Side-chain replacements in a nanobody against a HicB-like antitoxin

The target is a HicB-like antitoxin domain-containing protein from Photorhabdus: MLYPVAIDKDHSSFGVRVPDILGCFSGGDSFTDAIENVREEIEAHIELLIDDNESVPEATSVENHLADPEYIGAIWALVDVDITRFFPK

The starting nanobody, numbered sequentially like the target, is: QVQLQESGGGLVQAGGSLRLSCAVSGIRRRLSTAYWYRQAPGKQRELVAIISRAGFTFYADSAKGRFTISRDNTKNTVYLQMDNLKPEDTAVYYCNAIVGNDEYWGQGTQVTVSS

Co-folded model of the target and the binder:
């Protein structure tokens, strides 16, 4: 599943928000680290949702978020997450 | 059910320090992302700090260099250490946390900084 992520640079670090997943936040000291870290955070968040029998948020397109004032100035990326491994057998 | 309880507020002189705590109860697993917000009388609520599940932090410009957000996952507790307090930091401070797909707020703790 491809989740759009909004990346904000703050001087020497990067914060990463995931618009489709409430409360999913990560970051890093480089752009590459921020991307790797947010993928791990998305996976951890989805694992907790599935373990609690909650729905996994659907990914939406970046276009749905471009006009949102909250994300003005963000750098956008797409993060691919395989959620199937977290479901009970 | 999930409950957030702030503590550690009070009256302090300018230049002083306070440590706020937000204890989260009623959850089966570790807390995800947590936030501190504040609201002064007659003003909109504003973000102060964020801490992710993995420990990445973000601060509003007004908090940088003076405030530190932290968490203790064994206690499901989030902290805000506030140093070098100024009268303009006077506000009700709220913790906000996400558990699952749901957002939860505490009732707030008053911080008053006298000059």
């Amino acid at each position: 599943m491809l989740y759009p992520v909004a990346i904000d640079k703050d001087h020497s670090s990067f914060g990463v928000r995931v618009p489709d997943i409430l409360g999913c936040f990560s970051g890093g000291d480089s752009f590459t680290d921020a991307i790797e870290n947010v993928r791990e955070e998305i996976e951890a968040h989805i694992e907790l949702l599935i373990d609690d029998n909650e729905s996994v948020p659907e990914a939406t397109s970046v276009e749905n978020h471009l006009a949102d004032p909250e994300y003005i100035g963000a750098i956008w990326a797409l993060v691919d997450v395989d959620i199937t491994r977290f479901f009970p057998k | 059910q999930v409950q957030l309880q702030e503590s550690g507020g009070g009256l302090v002189q300018a230049g002083g320090s306070l440590r706020l705590s937000c204890a989260v109860s009623g959850i089966r697993r570790r807390l995800s992302t947590a936030y501190w917000y504040r609201q002064a009388p007659g003003k909109q609520r504003e973000l102060v700090a964020i801490i992710s599940r993995a420990g990445f932090t973000f601060y509003a410009d007004s908090a940088k260099g003076r405030f530190t957000i932290s968490r203790d996952n064994t206690k499901n507790t989030v902290y805000l250490q506030m140093d070098n307090l100024k009268p303009e930091d006077t506000a009700v401070y709220y913790c906000n946390a996400i558990v699952g797909n749901d957002e939860y707020w505490g009732q707030g703790t008053q911080v008053t900084v006298s000059s």

Every structure and outcome here is a computed prediction, with no binding measurements behind it.

The first variant is Arg29Lys in the binder's CDR1, where arginine forms a salt bridge with target Asp52. It ranks higher than the start and becomes the reference, the design to beat. Lysine lies against target Asp52 and pairs with Glu54, while binder Arg30 gains contacts with target Leu48, Asp51 and Asp52. The neighboring positive charges probably share this acidic patch more effectively.

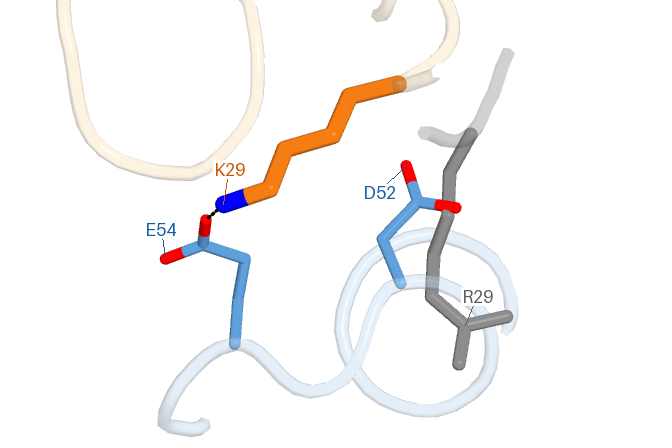
Arg29Lys near target Asp52 and Glu54, with the old side chain gray, the new one orange and target residues blue. In every panel, a dashed line is a polar contact in that particular model; some don't hold up in repeat predictions, and the text doesn't count them.

Gly100Asn replaces a CDR3 glycine that only grazes target Leu49 and Glu54. Computed binding goes down, so glycine stays. Asparagine touches both and hydrogen-bonds to target Asp52, but binder Lys29 loses its salt bridge to Glu54. The added side chain may intrude on space that CDR1 uses better.

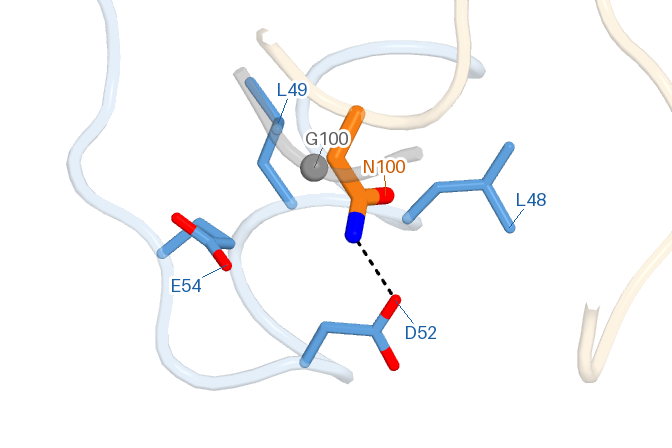
Gly100Asn with target Leu48, Leu49, Asp52 and Glu54.

Arg30Pro changes the CDR1 residue that rests against target Leu48, forms salt bridges with Asp51 and Asp52, and hydrogen-bonds to Asp52 through its backbone. This is predicted to be harmful. Proline makes no lasting target contact, plausibly because it has neither a positive charge nor a backbone NH to offer.

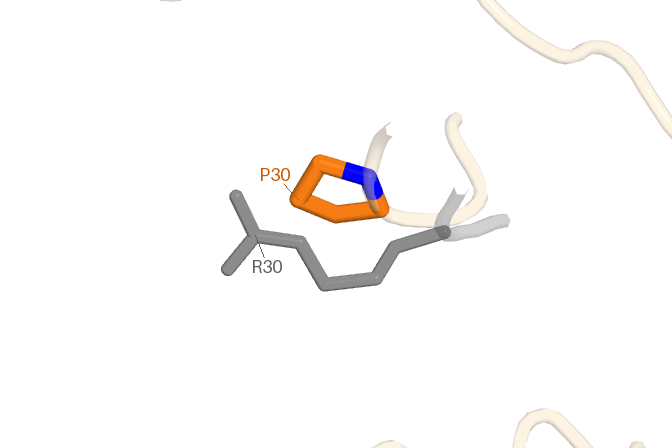
Arg30Pro, with no target residue near enough to draw.

Arg30Leu + Asn101Glu alters the same arginine along with a CDR3 asparagine that hydrogen-bonds to target Ser55. The pair ranks lower than the reference. Leucine finds no stable contact, and glutamate gives up the Ser55 bonds to sit beside the like charge of target Glu54. Both changes make the binder more negative opposite an acidic surface, so either could be responsible.

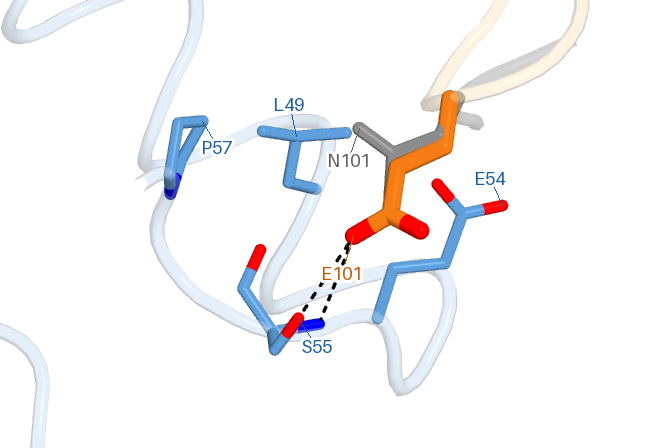
Asn101Glu with target Leu49, Glu54, Ser55 and Pro57.

Lys29Arg + Phe58Ile restores the original arginine in place of the lysine touching target Asp52 and Glu54, and replaces a CDR2 phenylalanine at the edge of target Phe25. The modelled interaction gets weaker. Isoleucine reaches Phe25, but Arg29 returns to Asp52 and binder Arg30 loses its contacts with target Leu48 and Asp51. This mirrors the first variant, suggesting that the reversal contributes; the isoleucine's own effect is unknown.

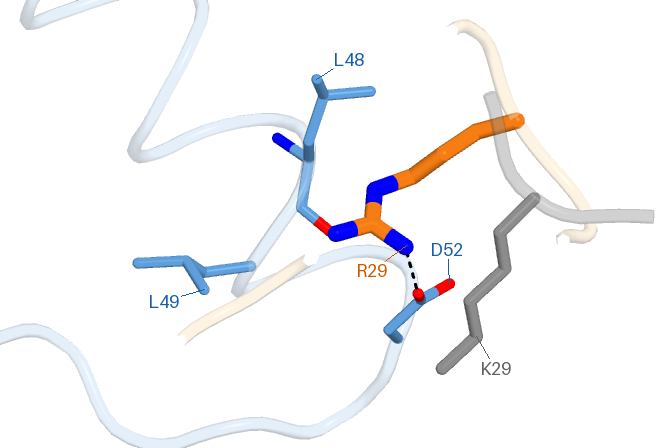
Lys29Arg with target Leu48, Leu49 and Asp52.

Asn101Tyr exchanges the binder's hydrogen-bond partner for target Ser55 for an aromatic residue. Computed binding goes down sharply. Tyrosine leans against target Leu49 and Glu54, the Ser55 bonds disappear, and the binder shifts, breaking the bridge from its Lys29 to Glu54. This long side chain apparently cannot fit while preserving the surrounding polar contacts.

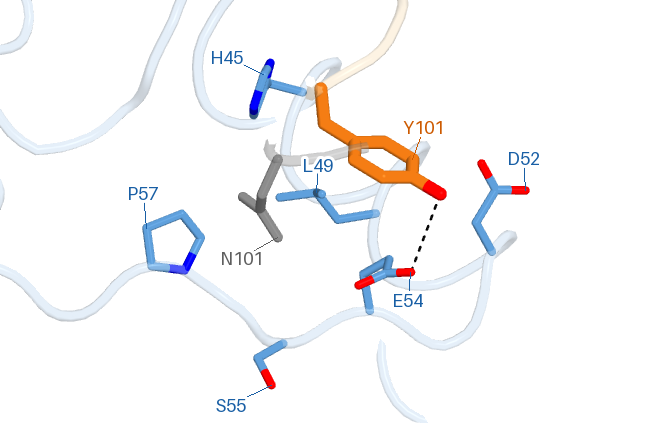
Asn101Tyr with target His45, Leu49, Asp52, Glu54, Ser55 and Pro57.

Ser32Arg lengthens a CDR1 residue that hydrogen-bonds to target His45. It is predicted to boost binding and joins Lys29 in the reference. Arginine keeps the His45 bond, adds one to the backbone of target Leu22, and runs along Leu48 and Leu49. Its reach seems to be the advantage, with the hydrocarbon stem meeting the leucines and the tip finding polar partners.

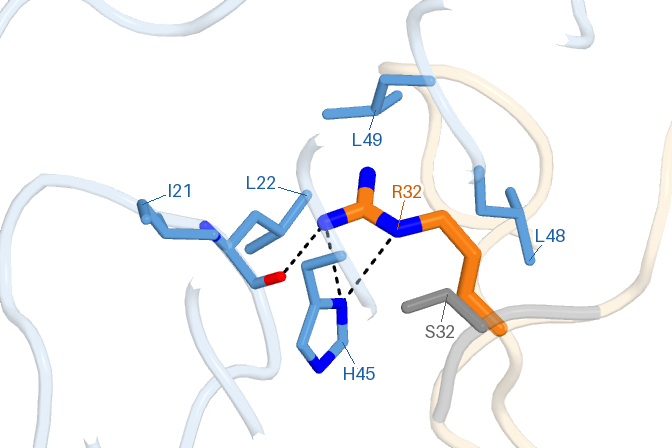
Ser32Arg with target Ile21, Leu22, His45, Leu48 and Leu49.

Next door, Thr33Tyr replaces a threonine that hydrogen-bonds to the backbone of target Gly23 and nestles against Gly23 and Phe25. The variant ranks far lower. The prediction settles on no reliable binding arrangement, so new contacts cannot be assigned. Most likely the ring is too large for a spot this close to the target's backbone.

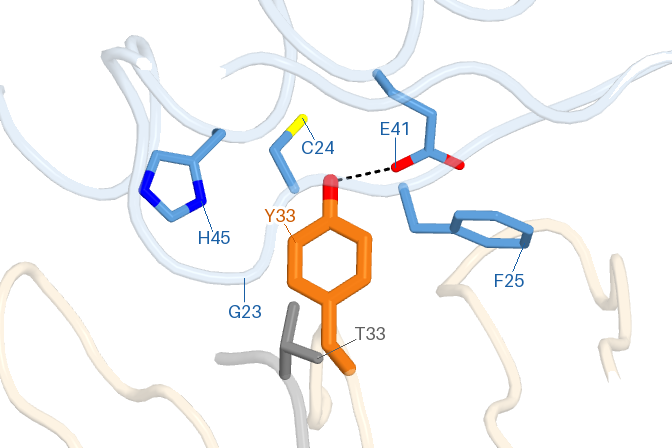
Thr33Tyr with target Gly23, Cys24, Phe25, Glu41 and His45.

Ser52Gly removes a CDR2 side chain that touches target Phe25. The modelled interaction gets stronger, and the replacement is carried forward. Glycine itself just brushes target Glu41, but the backbone of binder Arg53 now bonds to Glu41, binder Thr33 bonds to target His45, and binder Tyr35 meets Phe25. Although some other packing is lost, the extra room or flexibility may let the loop settle better.

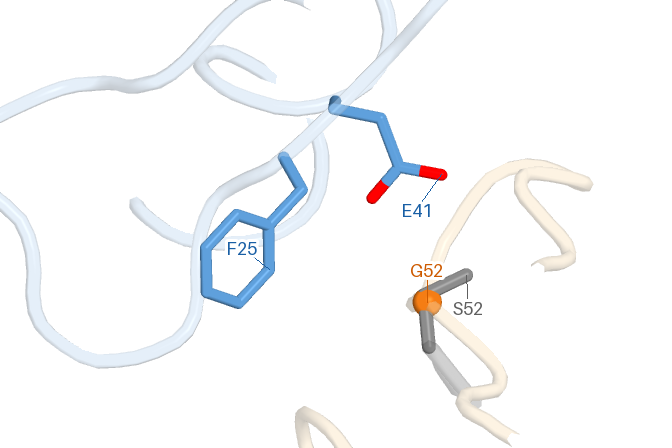
Ser52Gly with target Phe25 and Glu41.

Arg32Thr + Arg53Tyr changes the CDR1 arginine bonded to target Leu22 and His45, and a CDR2 arginine lying along target Ala44, His45 and Leu48. Together they are predicted to diminish binding greatly. Threonine touches His45 and Leu48 but makes neither hydrogen bond, while tyrosine keeps Ala44 and Leu48 but loses the backbone bond to target Glu41. Lost hydrogen bonding is a likely cause, though the blame cannot be divided.

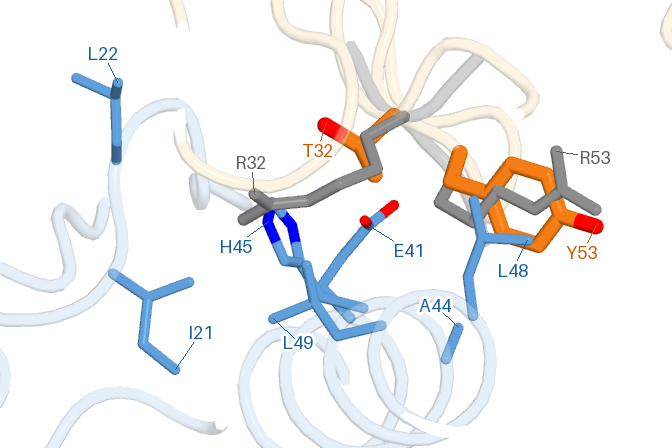
Arg32Thr + Arg53Tyr with target Ile21, Leu22, Glu41, Ala44, His45, Leu48 and Leu49.

Phe56Thr concerns a CDR2 residue that touches target Phe25, Ser26 and Glu41, with a backbone bond to Glu41. The replacement is predicted to be harmless, but without a gain the reference keeps phenylalanine. Threonine retains those contacts and adds a hydrogen bond to Glu41, so a ring appears unnecessary here.

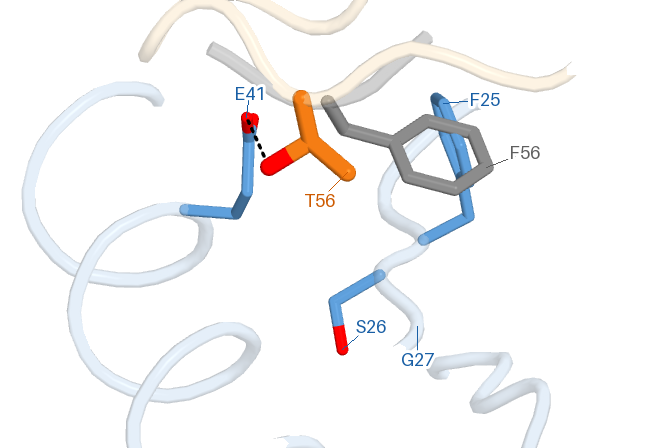
Phe56Thr with target Phe25, Ser26, Gly27 and Glu41.

Tyr35Leu swaps out a CDR1 tyrosine resting against target Phe25. Computed binding stays about level, and tyrosine is retained. Leucine hardly reaches Phe25, but binder Thr33 and Ile50 pick up contact with it, which may compensate.

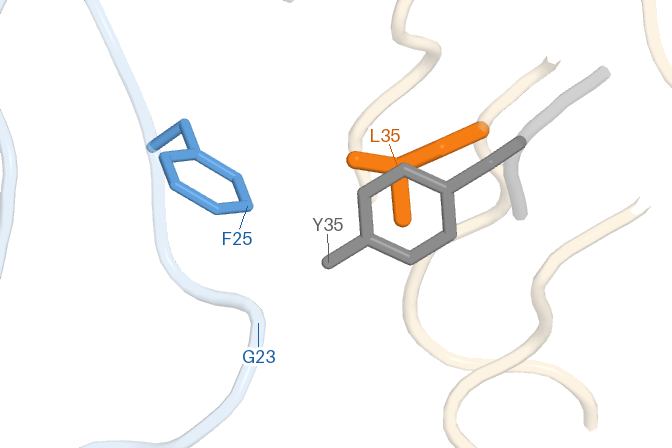
Tyr35Leu with target Gly23 and Phe25.

Arg30His revisits the arginine that, in the current reference, touches target Leu48 and holds Asp52 by a salt bridge and a backbone bond. The modelled interaction gets much weaker. Histidine keeps the Leu48 contact and the backbone bond, and even hydrogen-bonds to target Asp51, but the salt bridge is gone. A mostly neutral ring seems a poor substitute for a full positive charge, however well it fits.

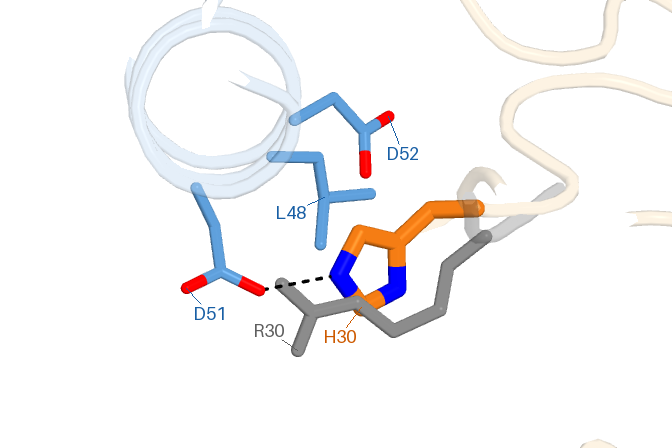
Arg30His with target Leu48, Asp51 and Asp52.

Phe56Tyr adds a hydroxyl to the binder ring beside target Phe25, Ser26 and Glu41. It ranks about the same, leaving the reference unchanged. The contacts are identical and the hydroxyl finds no partner, consistent with a tolerant position.

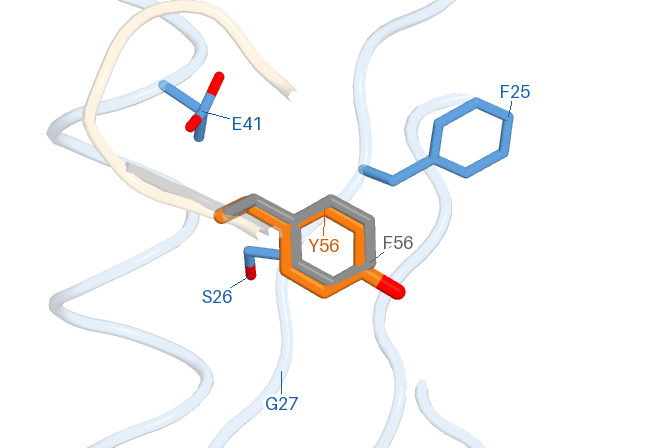
Phe56Tyr with target Phe25, Ser26, Gly27 and Glu41.

Gly52Arg puts a long, positive side chain where the binder's glycine skims target Glu41. This is predicted to be very harmful. Arginine gains a salt bridge with Glu41 and touches target Phe25, yet two bonds that arrived with glycine vanish: binder Thr33 to target His45, and the binder Arg53 backbone to Glu41. As with serine, a side chain here probably hinders the neighbors.

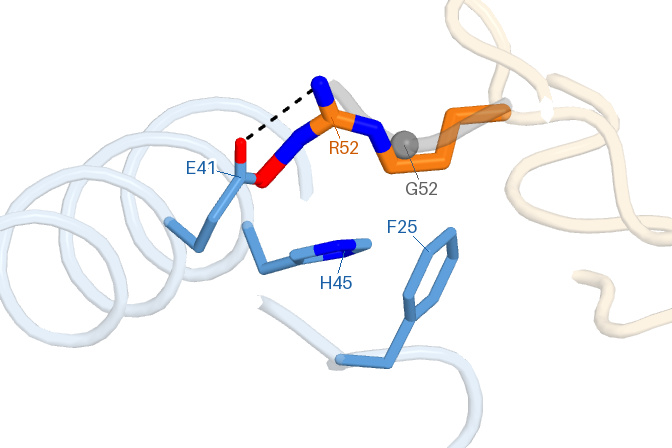
Gly52Arg with target Phe25, Glu41 and His45.

Gly100Glu introduces an acid at the CDR3 glycine bordering target Leu49 and Glu54. The variant ranks lower. The binder adopts a different pose, with glutamate making only marginal contact with target Asp52. Charge repulsion may contribute, but since neutral asparagine also lost ground, limited space or a need for glycine's flexibility could explain both results.

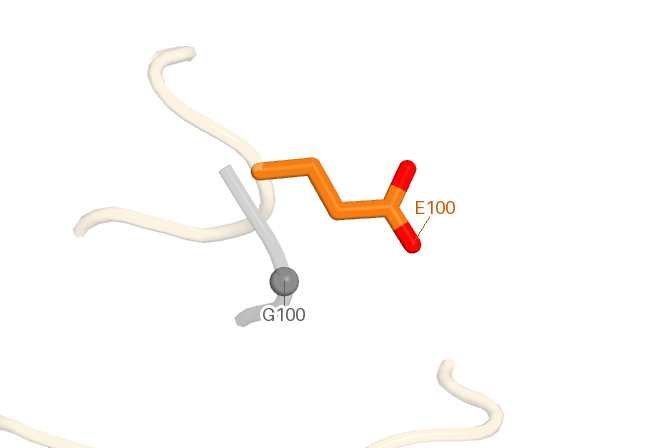
Gly100Glu, with no target residue near enough to draw.

Arg30Ser + Ile98Thr replaces the arginine at target Leu48 and Asp52, plus a CDR3 isoleucine touching target Leu22. Computed binding goes down a long way. Threonine contacts Leu22 and Gly23, but serine has no consistent partner, the pose shifts, and binder Lys29 lets go of target Asp52 and Glu54. Earlier results make the missing arginine the main suspect, although threonine is not tested alone.

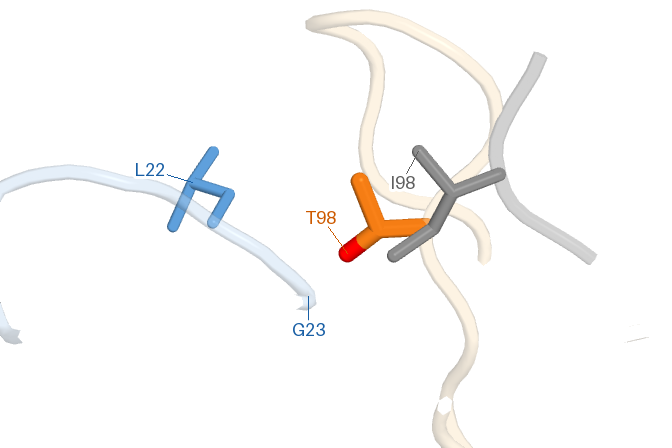
Ile98Thr with target Leu22 and Gly23.

Arg53Leu + Asn101His changes the CDR2 arginine along target Ala44, His45 and Leu48, and the CDR3 asparagine bonded to target Glu54 and Ser55. The pair is predicted to be helpful, and both enter the reference. Leucine preserves the arginine's contacts, including the backbone bond to target Glu41, suggesting that charge is dispensable there. Histidine, unlike tyrosine, keeps the Ser55 bonds while packing against target Leu49, Glu54 and Pro57. That broader fit may help, but neither replacement can be credited separately.

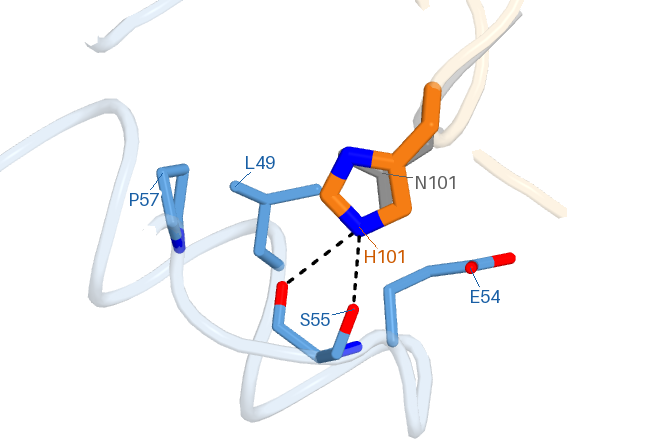
Asn101His with target Leu49, Glu54, Ser55 and Pro57.

Ala54Leu enlarges a CDR2 residue that touches target Glu40 and Glu41 and bonds to Glu41 through its backbone. It is predicted to diminish binding, so alanine stays. Leucine additionally reaches target Ala44, but the bonds from binder Leu53 to Glu41 and binder Thr33 to target His45 are lost. The extra bulk likely nudges the loop out of place.

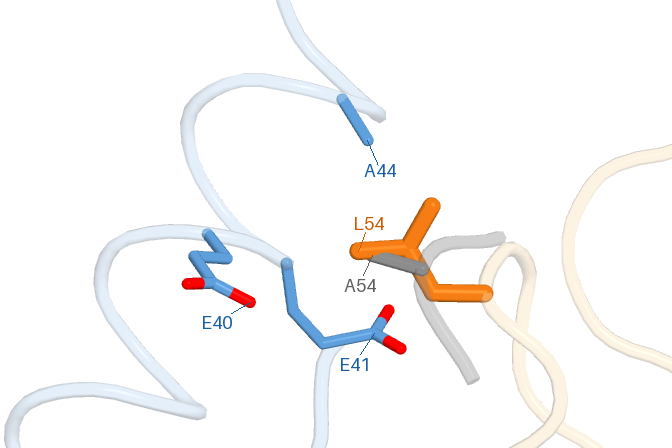
Ala54Leu with target Glu40, Glu41 and Ala44.

The best design overall carries Arg29Lys + Ser32Arg + Ser52Gly + Arg53Leu + Asn101His. It ranks far higher than the start, and its interface is predicted with confidence.

Its sequence is: QVQLQESGGGLVQAGGSLRLSCAVSGIRKRLRTAYWYRQAPGKQRELVAIIGLAGFTFYADSAKGRFTISRDNTKNTVYLQMDNLKPEDTAVYYCNAIVGHDEYWGQGTQVTVSS

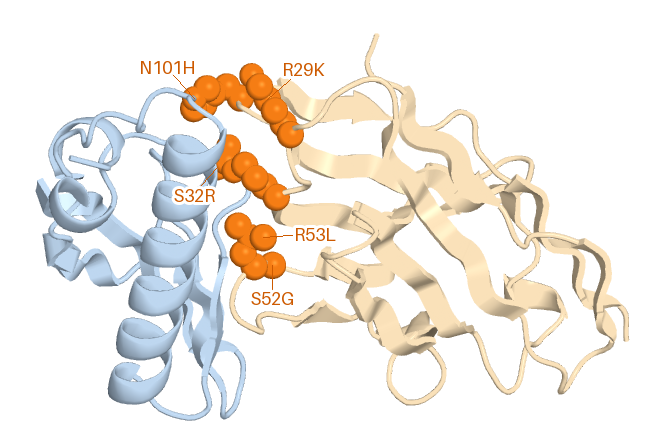
The final complex, with the target pale blue, the binder pale orange and the changed side chains as orange spheres.

The predictions favor positive charge opposite target Asp51, Asp52 and Glu54, supplied by binder Lys29 and Arg30. Every variant lacking Arg30 ranks lower. At binder position 32 they favor a long hydrogen-bond donor that spans target Leu48 and Leu49 to reach His45 and the Leu22 backbone, with a small, polar Thr33 beside target Gly23.

In CDR2, the preferred arrangement lets the binder's backbone bond to target Glu41, with glycine at 52 and alanine at 54 leaving room, and leucine at 53 covering target Ala44, His45 and Leu48. Binder positions 35 and 56, near target Phe25, are more forgiving. In CDR3, the best design has Ile98 against target Leu22, glycine at 100, and a compact histidine at 101 that combines packing with hydrogen bonds to target Ser55.

The models argue against acidic residues facing the acidic patch, tyrosine at binder positions 33 or 101, and added bulk at 52, 54 or 100. Here a new contact, even a salt bridge, tends to be a poor predicted trade when it costs neighboring residues their own bonds.